# A nanobody against a VbhA antitoxin domain

The starting design is a 122-residue nanobody that sits against a largely helical surface of an antitoxin VbhA domain-containing protein from the Rhizobium/Agrobacterium group.

Target: MIHVVPPTRPVGHPDRTLDCEEALEKAVHALDTDETLSERDIEAKLIEGGLAAGWTRKELGTAIADLRRNAAVQMQRQAE

Starting nanobody: QVQLQESGGGLVQPGGSLRLSCAASGFIGRDTLMSWVRQAPGEGREWVSSIFVPFGDKYYADSVKGRFTIARDNVKNTLYLLMDSLKSDDTAVYYCAKTDLELVRGTSSTYWGQGTQVTVSS

Computed backbone of the complex, before any changes:
């Protein structure tokens, strides 16, 4: 099971969403050594580890979507 | 330290196809945007296609959409660009690029290969 940094702030705190994104980005870095995982497996492991750490499924889904959106923004900036 | 080496370029007739490869030595990591960028003689660099490695999201420039396909083989640590329906406008040096992202902080670092020449003769 992948380790995800648990929440330290209560639900509704303005920084909680950013904390979730940071926790998931760190977890992706920890998966860097397992080259056999597919993209679908990575998302499933992030959700599984995040639920185990105490994040809600809604928060995890939002955070994964935000990470994807941020990557697309960085790609567009590089294309300019 | 990662090193990128492109191959698969060459001379092809209009309407033809090529497959470019980018072999990476060293660890690519999963927090990475891998890209193909091309440069025609006397022009600036033009972004062609990218893949966001963790989730496999793929992106294409409008000029190549529907004709080019980006793909990655995790086991071989290799990035591909499958180019179909080639036109004279596609003539360029094609570079592979690896961009390490810190998505929350919004910073990035990019590493480039040496390039491979694609020539579409009329």
């Amino acid at each position: 099971m992948i380790h995800v940094v648990p929440p330290t702030r209560p639900v509704g705190h303005p920084d909680r969403t950013l904390d979730c994104e940071e926790a998931l980005e760190k977890a992706v870095h920890a998966l860097d050594t397992d080259e056999t995982l597919s993209e679908r497996d990575i998302e499933a492991k992030l959700i599984e580890g995040g639920l185990a750490a105490g994040w809600t499924r809604k928060e995890l889904g939002t955070a994964i979507a935000d990470l994807r959106r941020n990557a697309a923004v960085q790609m567009q900036r590089q294309a300019e | 330290q990662v090193q990128l080496q492109e191959s698969g370029g060459g001379l092809v007739q209009p309407g033809g196809s090529l497959r470019l490869s980018c072999a990476a030595s060293g660890f690519i990591g999963r927090d990475t945007l891998m890209s193909w960028v091309r440069q025609a003689p006397g022009e600036g660099r033009e972004w062609v296609s990218s893949i966001f490695v963790p989730f496999g999201d793929k992106y294409y420039a409008d000029s190549v959409k529907g004709r080019f396909t980006i793909a990655r083989d995790n086991v071989k640590n290799t990035l591909y660009l499958l180019m179909d329906s080639l036109k004279s406008d596609d003539t360029a040096v094609y570079y592979c690029a690896k961009t390490d992202l810190e998505l929350v902080r919004g910073t990035s670092s990019t590493y480039w290969g040496q390039g491979t020449q694609v020539t579409v003769s009329s």

Residues are numbered sequentially along each chain, without an antibody scheme. The binder's CDR1 loop lies by target E25 and D32. In CDR2, F55 rests against target E43, L46, I64 and R68, while D57 forms a salt bridge with that arginine. CDR3 spans the target from E21 to Q78, and framework W47 covers target M75 and A79.

All structures and shifts in binding here are predictions, not measurements. Each mutant is built from and compared with the baseline, the best design so far.

## CDR1 and its partner loops

Is binding to the target enhanced by D31K?

Yes, it is predicted to be greatly enhanced. Binder D31 holds a negative charge near target E25. Lysine forms a salt bridge with that glutamate and lies against it and target H29. Turning repulsion into attraction probably explains much of the gain, though binder S35 also picks up a hydrogen bond to target Q78. D31K joins the baseline.

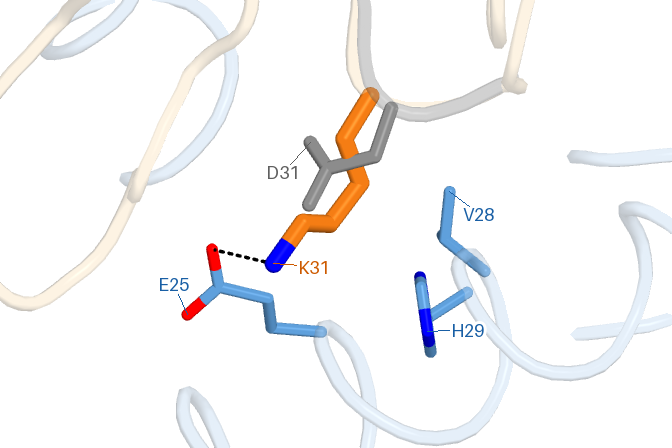
D31K beside target E25, V28 and H29, with the old side chain gray, the new one orange and target residues blue. Only one of the repeated predictions is pictured each time, with dashes for its possible hydrogen bonds; the discussion ignores those that don't recur across predictions.

How does S35N change binding?

It sharply erodes predicted binding. Serine's hydrogen bond to target Q78 disappears, and asparagine finds no lasting partner. Binder T110 bonds to Q78 instead, while binder S50 loses touch with target M75. The site seems to suit a small hydroxyl better than a bulkier amide, and S35 stays.

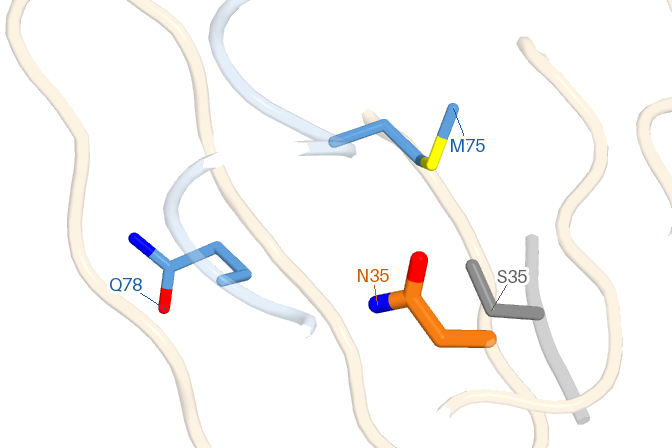
S35N with target M75 and Q78.

Are R30N, G56N and V104N together bad news for binding?

Yes, predicted binding suffers badly, and the mutant cannot be placed reliably on the target. In the baseline, R30 bonds to the target backbone at L31, D34 and L37, G56 grazes target E39, and V104 lies against target E21, E22 and E25. Asparagine lacks arginine's reach and valine's nonpolar surface, but no single change can be blamed. None is kept.

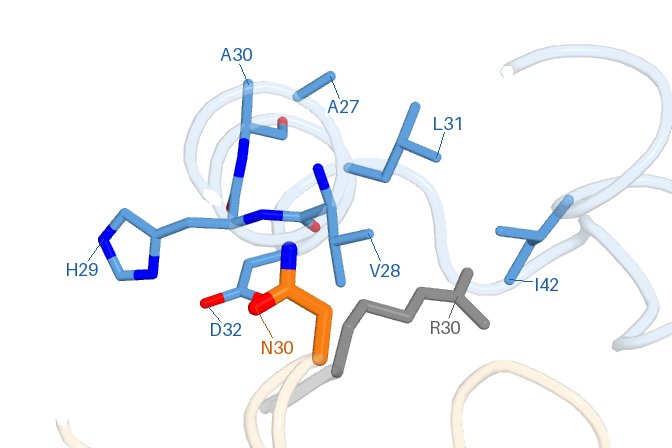
R30N, laid onto the baseline pose, near target V28, L31, D32 and I42.

Does combining F27N, R30V and P54L enhance binding?

Yes, modelled binding is enhanced. Binder L54 keeps proline's contact with target V28 and extends to target I42, a good chemical match for leucine. The other changes shed contacts: N27 only brushes target D32, where phenylalanine packs, and V30 retains just the backbone bond to D32. The added nonpolar packing may outweigh these losses, but P54L is not tested alone. All three changes enter the baseline.

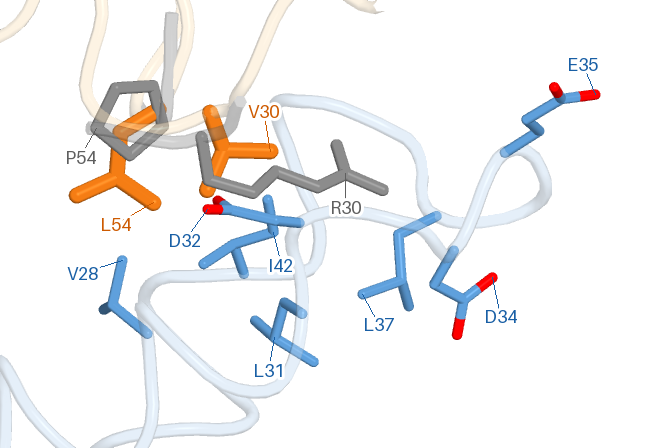
R30V and P54L with target V28, L31, D32, D34, L37 and I42.

What does L33F do to binding?

It erodes binding in the prediction. Binder L33 touches both Q74 and M75 of the target, whereas phenylalanine touches only M75. Binder S108 also stops packing against Q74. A rigid ring may fit this stretch of helix less well than leucine, which stays.

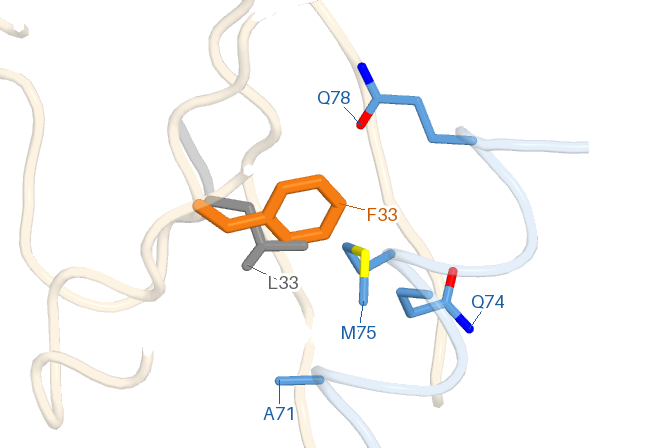
L33F among target A71, Q74, M75 and Q78.

## CDR2, CDR3 and the edge of CDR1

Is the mutant with I28N, D57E and V104N bad news?

Yes, it is expected to bind far worse, and no trustworthy pose emerges. In the baseline, I28 has no consistent target contact, D57 pairs with target R68, and V104 rests on the target's glutamate cluster. V104N also appears in the earlier mutant that could not be placed, making it a suspect without proving it the cause. The baseline stands.

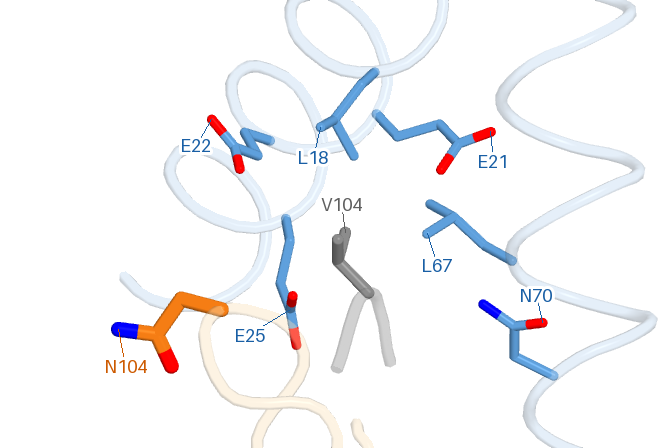
V104N, laid onto the baseline pose, near target L18, E21, E22 and E25.

Is binding enhanced by S108D?

No, predicted binding is greatly diminished. Serine touches and hydrogen-bonds to target Q74, while aspartate keeps only the touch. Distant contacts also shift, with binder V30 losing its backbone bond to target D32 and binder L54 and F55 meeting target L67. A poorly paired charge may be pushing the nanobody into a less favorable position. S108 stays.

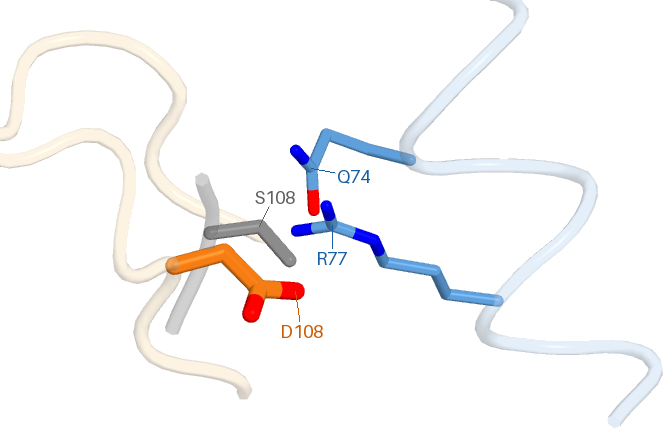
S108D by target Q74 and R77, with the old binder laid onto the new pose.

How do N27R, I28Y and L54I together change binding?

They severely erode computed binding and leave the pose uncertain. Baseline N27 and I28 contribute little direct contact, while L54 spans target V28 and I42. Isoleucine branches closer to the backbone and might fit that patch poorly, or the larger CDR1 side chains might disturb their loop. The contacts cannot settle this, and all three are dropped.

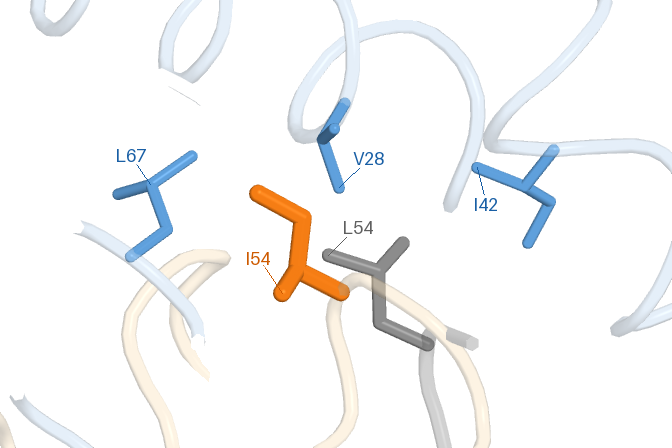
L54I with target V28, I42 and L67.

Do S50N, L101I and E102N spell bad news for binding?

Yes, modelled binding suffers greatly, for reasons the contacts do not explain. Binder N50 still touches target M75 and adds hydrogen bonds to its backbone and to target Q78. I101 keeps leucine's target partners, A71 and Q74. N102 removes a negative charge near target E25 and makes a backbone bond to Q74. Binder S108 does lose its packing there, but that seems a small cost. The changes are discarded.

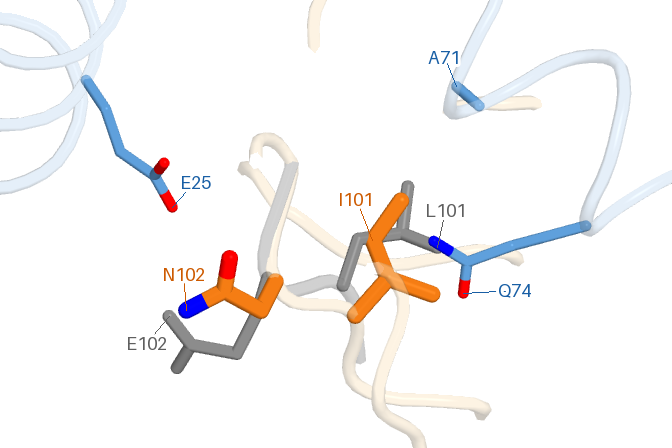
L101I and E102N with target E25, A71 and Q74.

Does G106Q enhance binding?

No, predicted binding is essentially unaltered. Glutamine preserves glycine's backbone bond to target Q74, adds another to target R77 and lies against target N70. There appears to be room for a side chain but little reward for one, so the baseline keeps G106.

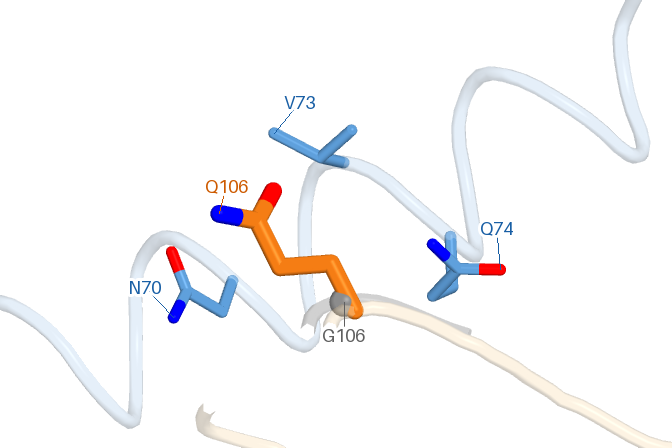
G106Q beside target N70, V73 and Q74.

## The target loop around D34

How does V30R, which restores the starting residue, change binding?

It boosts predicted binding. Valine offers only a backbone bond to target D32. Arginine keeps this, rests on target I42 and hydrogen-bonds to the target backbone at L31, D34 and L37. Its long, donor-rich side chain probably suits the carbonyls exposed where helix gives way to loop. This suggests that the earlier triple mutant gains despite R30V. R30 returns to the baseline.

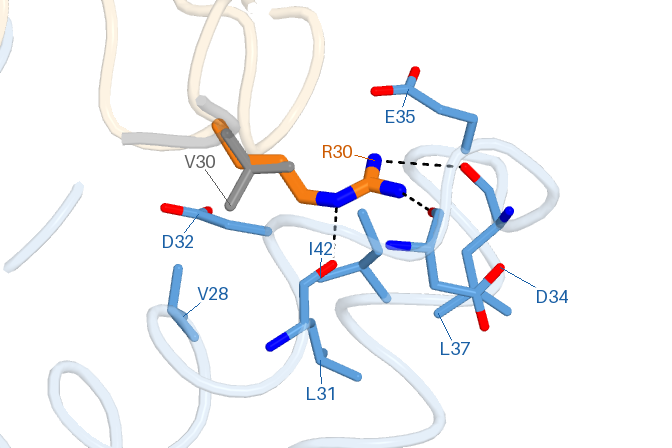
V30R with target L31, D32, D34, L37 and I42.

## The target helix around Q74 and M75

Are S50T, Y59E and L101K bad news for binding?

Yes, computed binding suffers heavily. Binder T50 and E59 still touch target M75, and T50 adds a hydrogen bond to target Q78, but K101 loses leucine's contact with target A71. Binder W47 also leaves M75, and binder G106 and S108 lose contacts with target Q74. New charges may be costly beside this largely nonpolar patch, though the changes cannot be separated. None is carried forward.

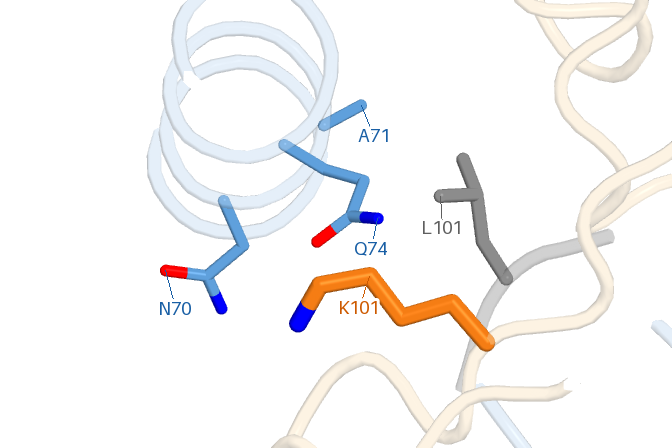
L101K near target N70, A71 and Q74.

Is binding enhanced by S108G?

No, it is expected to be essentially unaltered. Serine's packing and hydrogen bond with target Q74 give way to a backbone bond to the same residue. Since the hydroxyl seems dispensable, the S108D penalty more likely reflects aspartate's charge or bulk. The baseline retains serine.

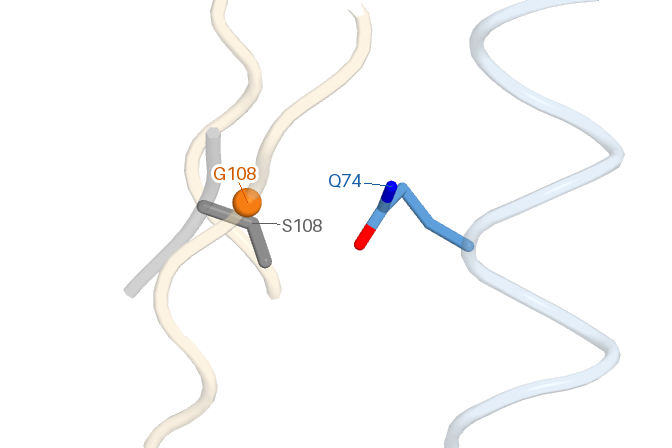
S108G beside target Q74.

What does L33F do to binding now that the binder has R30 again?

It erodes predicted binding, this time severely. Phenylalanine again keeps target M75 and loses target Q74. Binder S35 also loses its hydrogen bond to target Q78, and binder F55 and D57 lose packing against target E43 and R68, respectively. The ring's poor fit seems to spread across the interface. L33 stays.

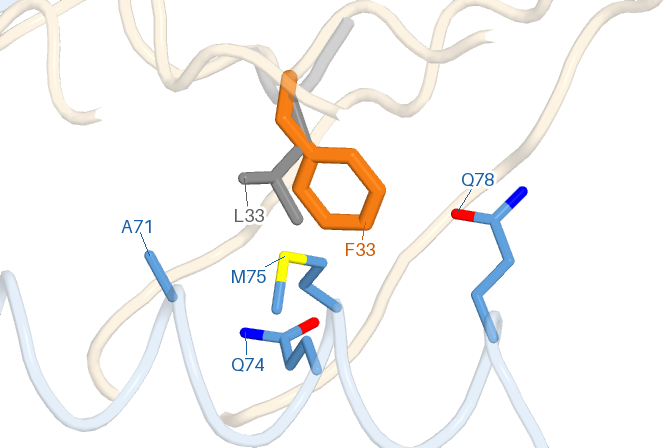
L33F with target A71, Q74, M75 and Q78.

Is L33R bad news for binding?

Yes, modelled binding suffers. Arginine keeps target M75 and hydrogen-bonds to target Q78 and the backbone of target A71. Like phenylalanine, however, it gives up target Q74, as does binder L101, while binder S50 leaves M75. The new polar bonds apparently do not repay the lost packing, and leucine is retained.

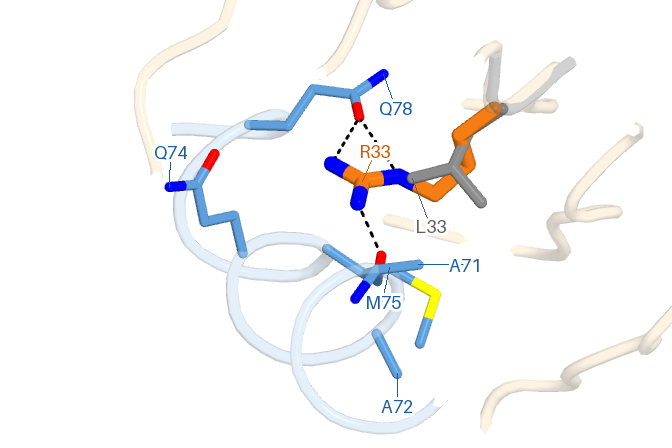
L33R among target A71, Q74, M75 and Q78.

Does G106Q enhance binding on the baseline that carries R30?

No, predicted binding is again about the same. Here glycine already makes backbone bonds to target Q74 and R77, so glutamine's only direct addition is contact with target N70. The backbone seems to do the useful work, and G106 remains.

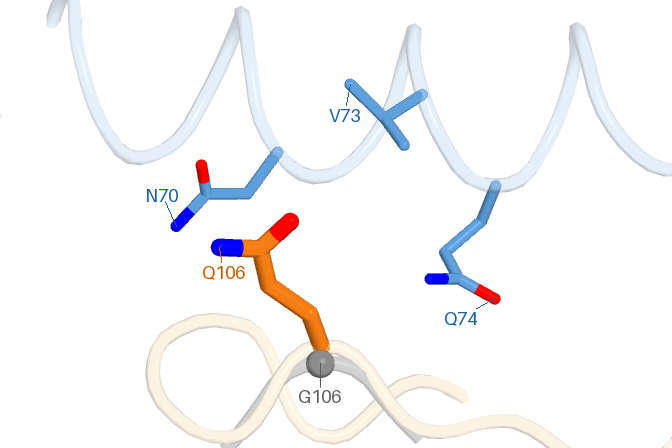
G106Q with target N70, V73 and Q74.

## The whole interface

The best design carries F27N, D31K and P54L. It is predicted to bind far better than the start, with a confidently modelled interface.

Final nanobody: QVQLQESGGGLVQPGGSLRLSCAASGNIGRKTLMSWVRQAPGEGREWVSSIFVLFGDKYYADSVKGRFTIARDNVKNTLYLLMDSLKSDDTAVYYCAKTDLELVRGTSSTYWGQGTQVTVSS

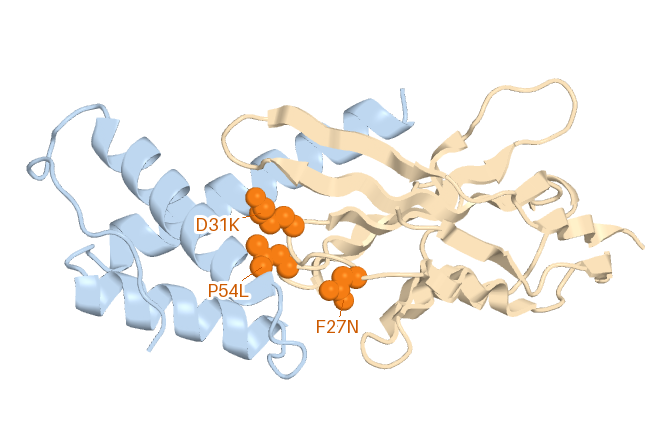
The final complex, with the target pale blue, the binder pale orange and the side chains changed by F27N, D31K and P54L as orange spheres.

The predictions most clearly favor lysine at binder position 31, opposite target E25, and arginine at 30, reaching the target backbone from L31 to L37. Along the target helix from Q74 to Q78, they prefer leucine at binder position 33 and a small serine at 35. Binder L54 plausibly suits target V28, though its effect is never separated from F27N.

The favored design also keeps the binder's nonpolar and aromatic surface of W47, F52, F55, Y59, L101, L103 and V104, along with the salt bridge from D57 to target R68. None of these is tested alone. Binder positions 106 and 108 tolerate glutamine and glycine, respectively, without benefit.

The predictions argue against aspartate at binder position 31 or 108, phenylalanine or arginine at 33, and asparagine at 35. Less certainly, they discourage polar replacements at 101 and 104. Around target Q74 and M75, they favor preserving close packing over adding hydrogen bonds.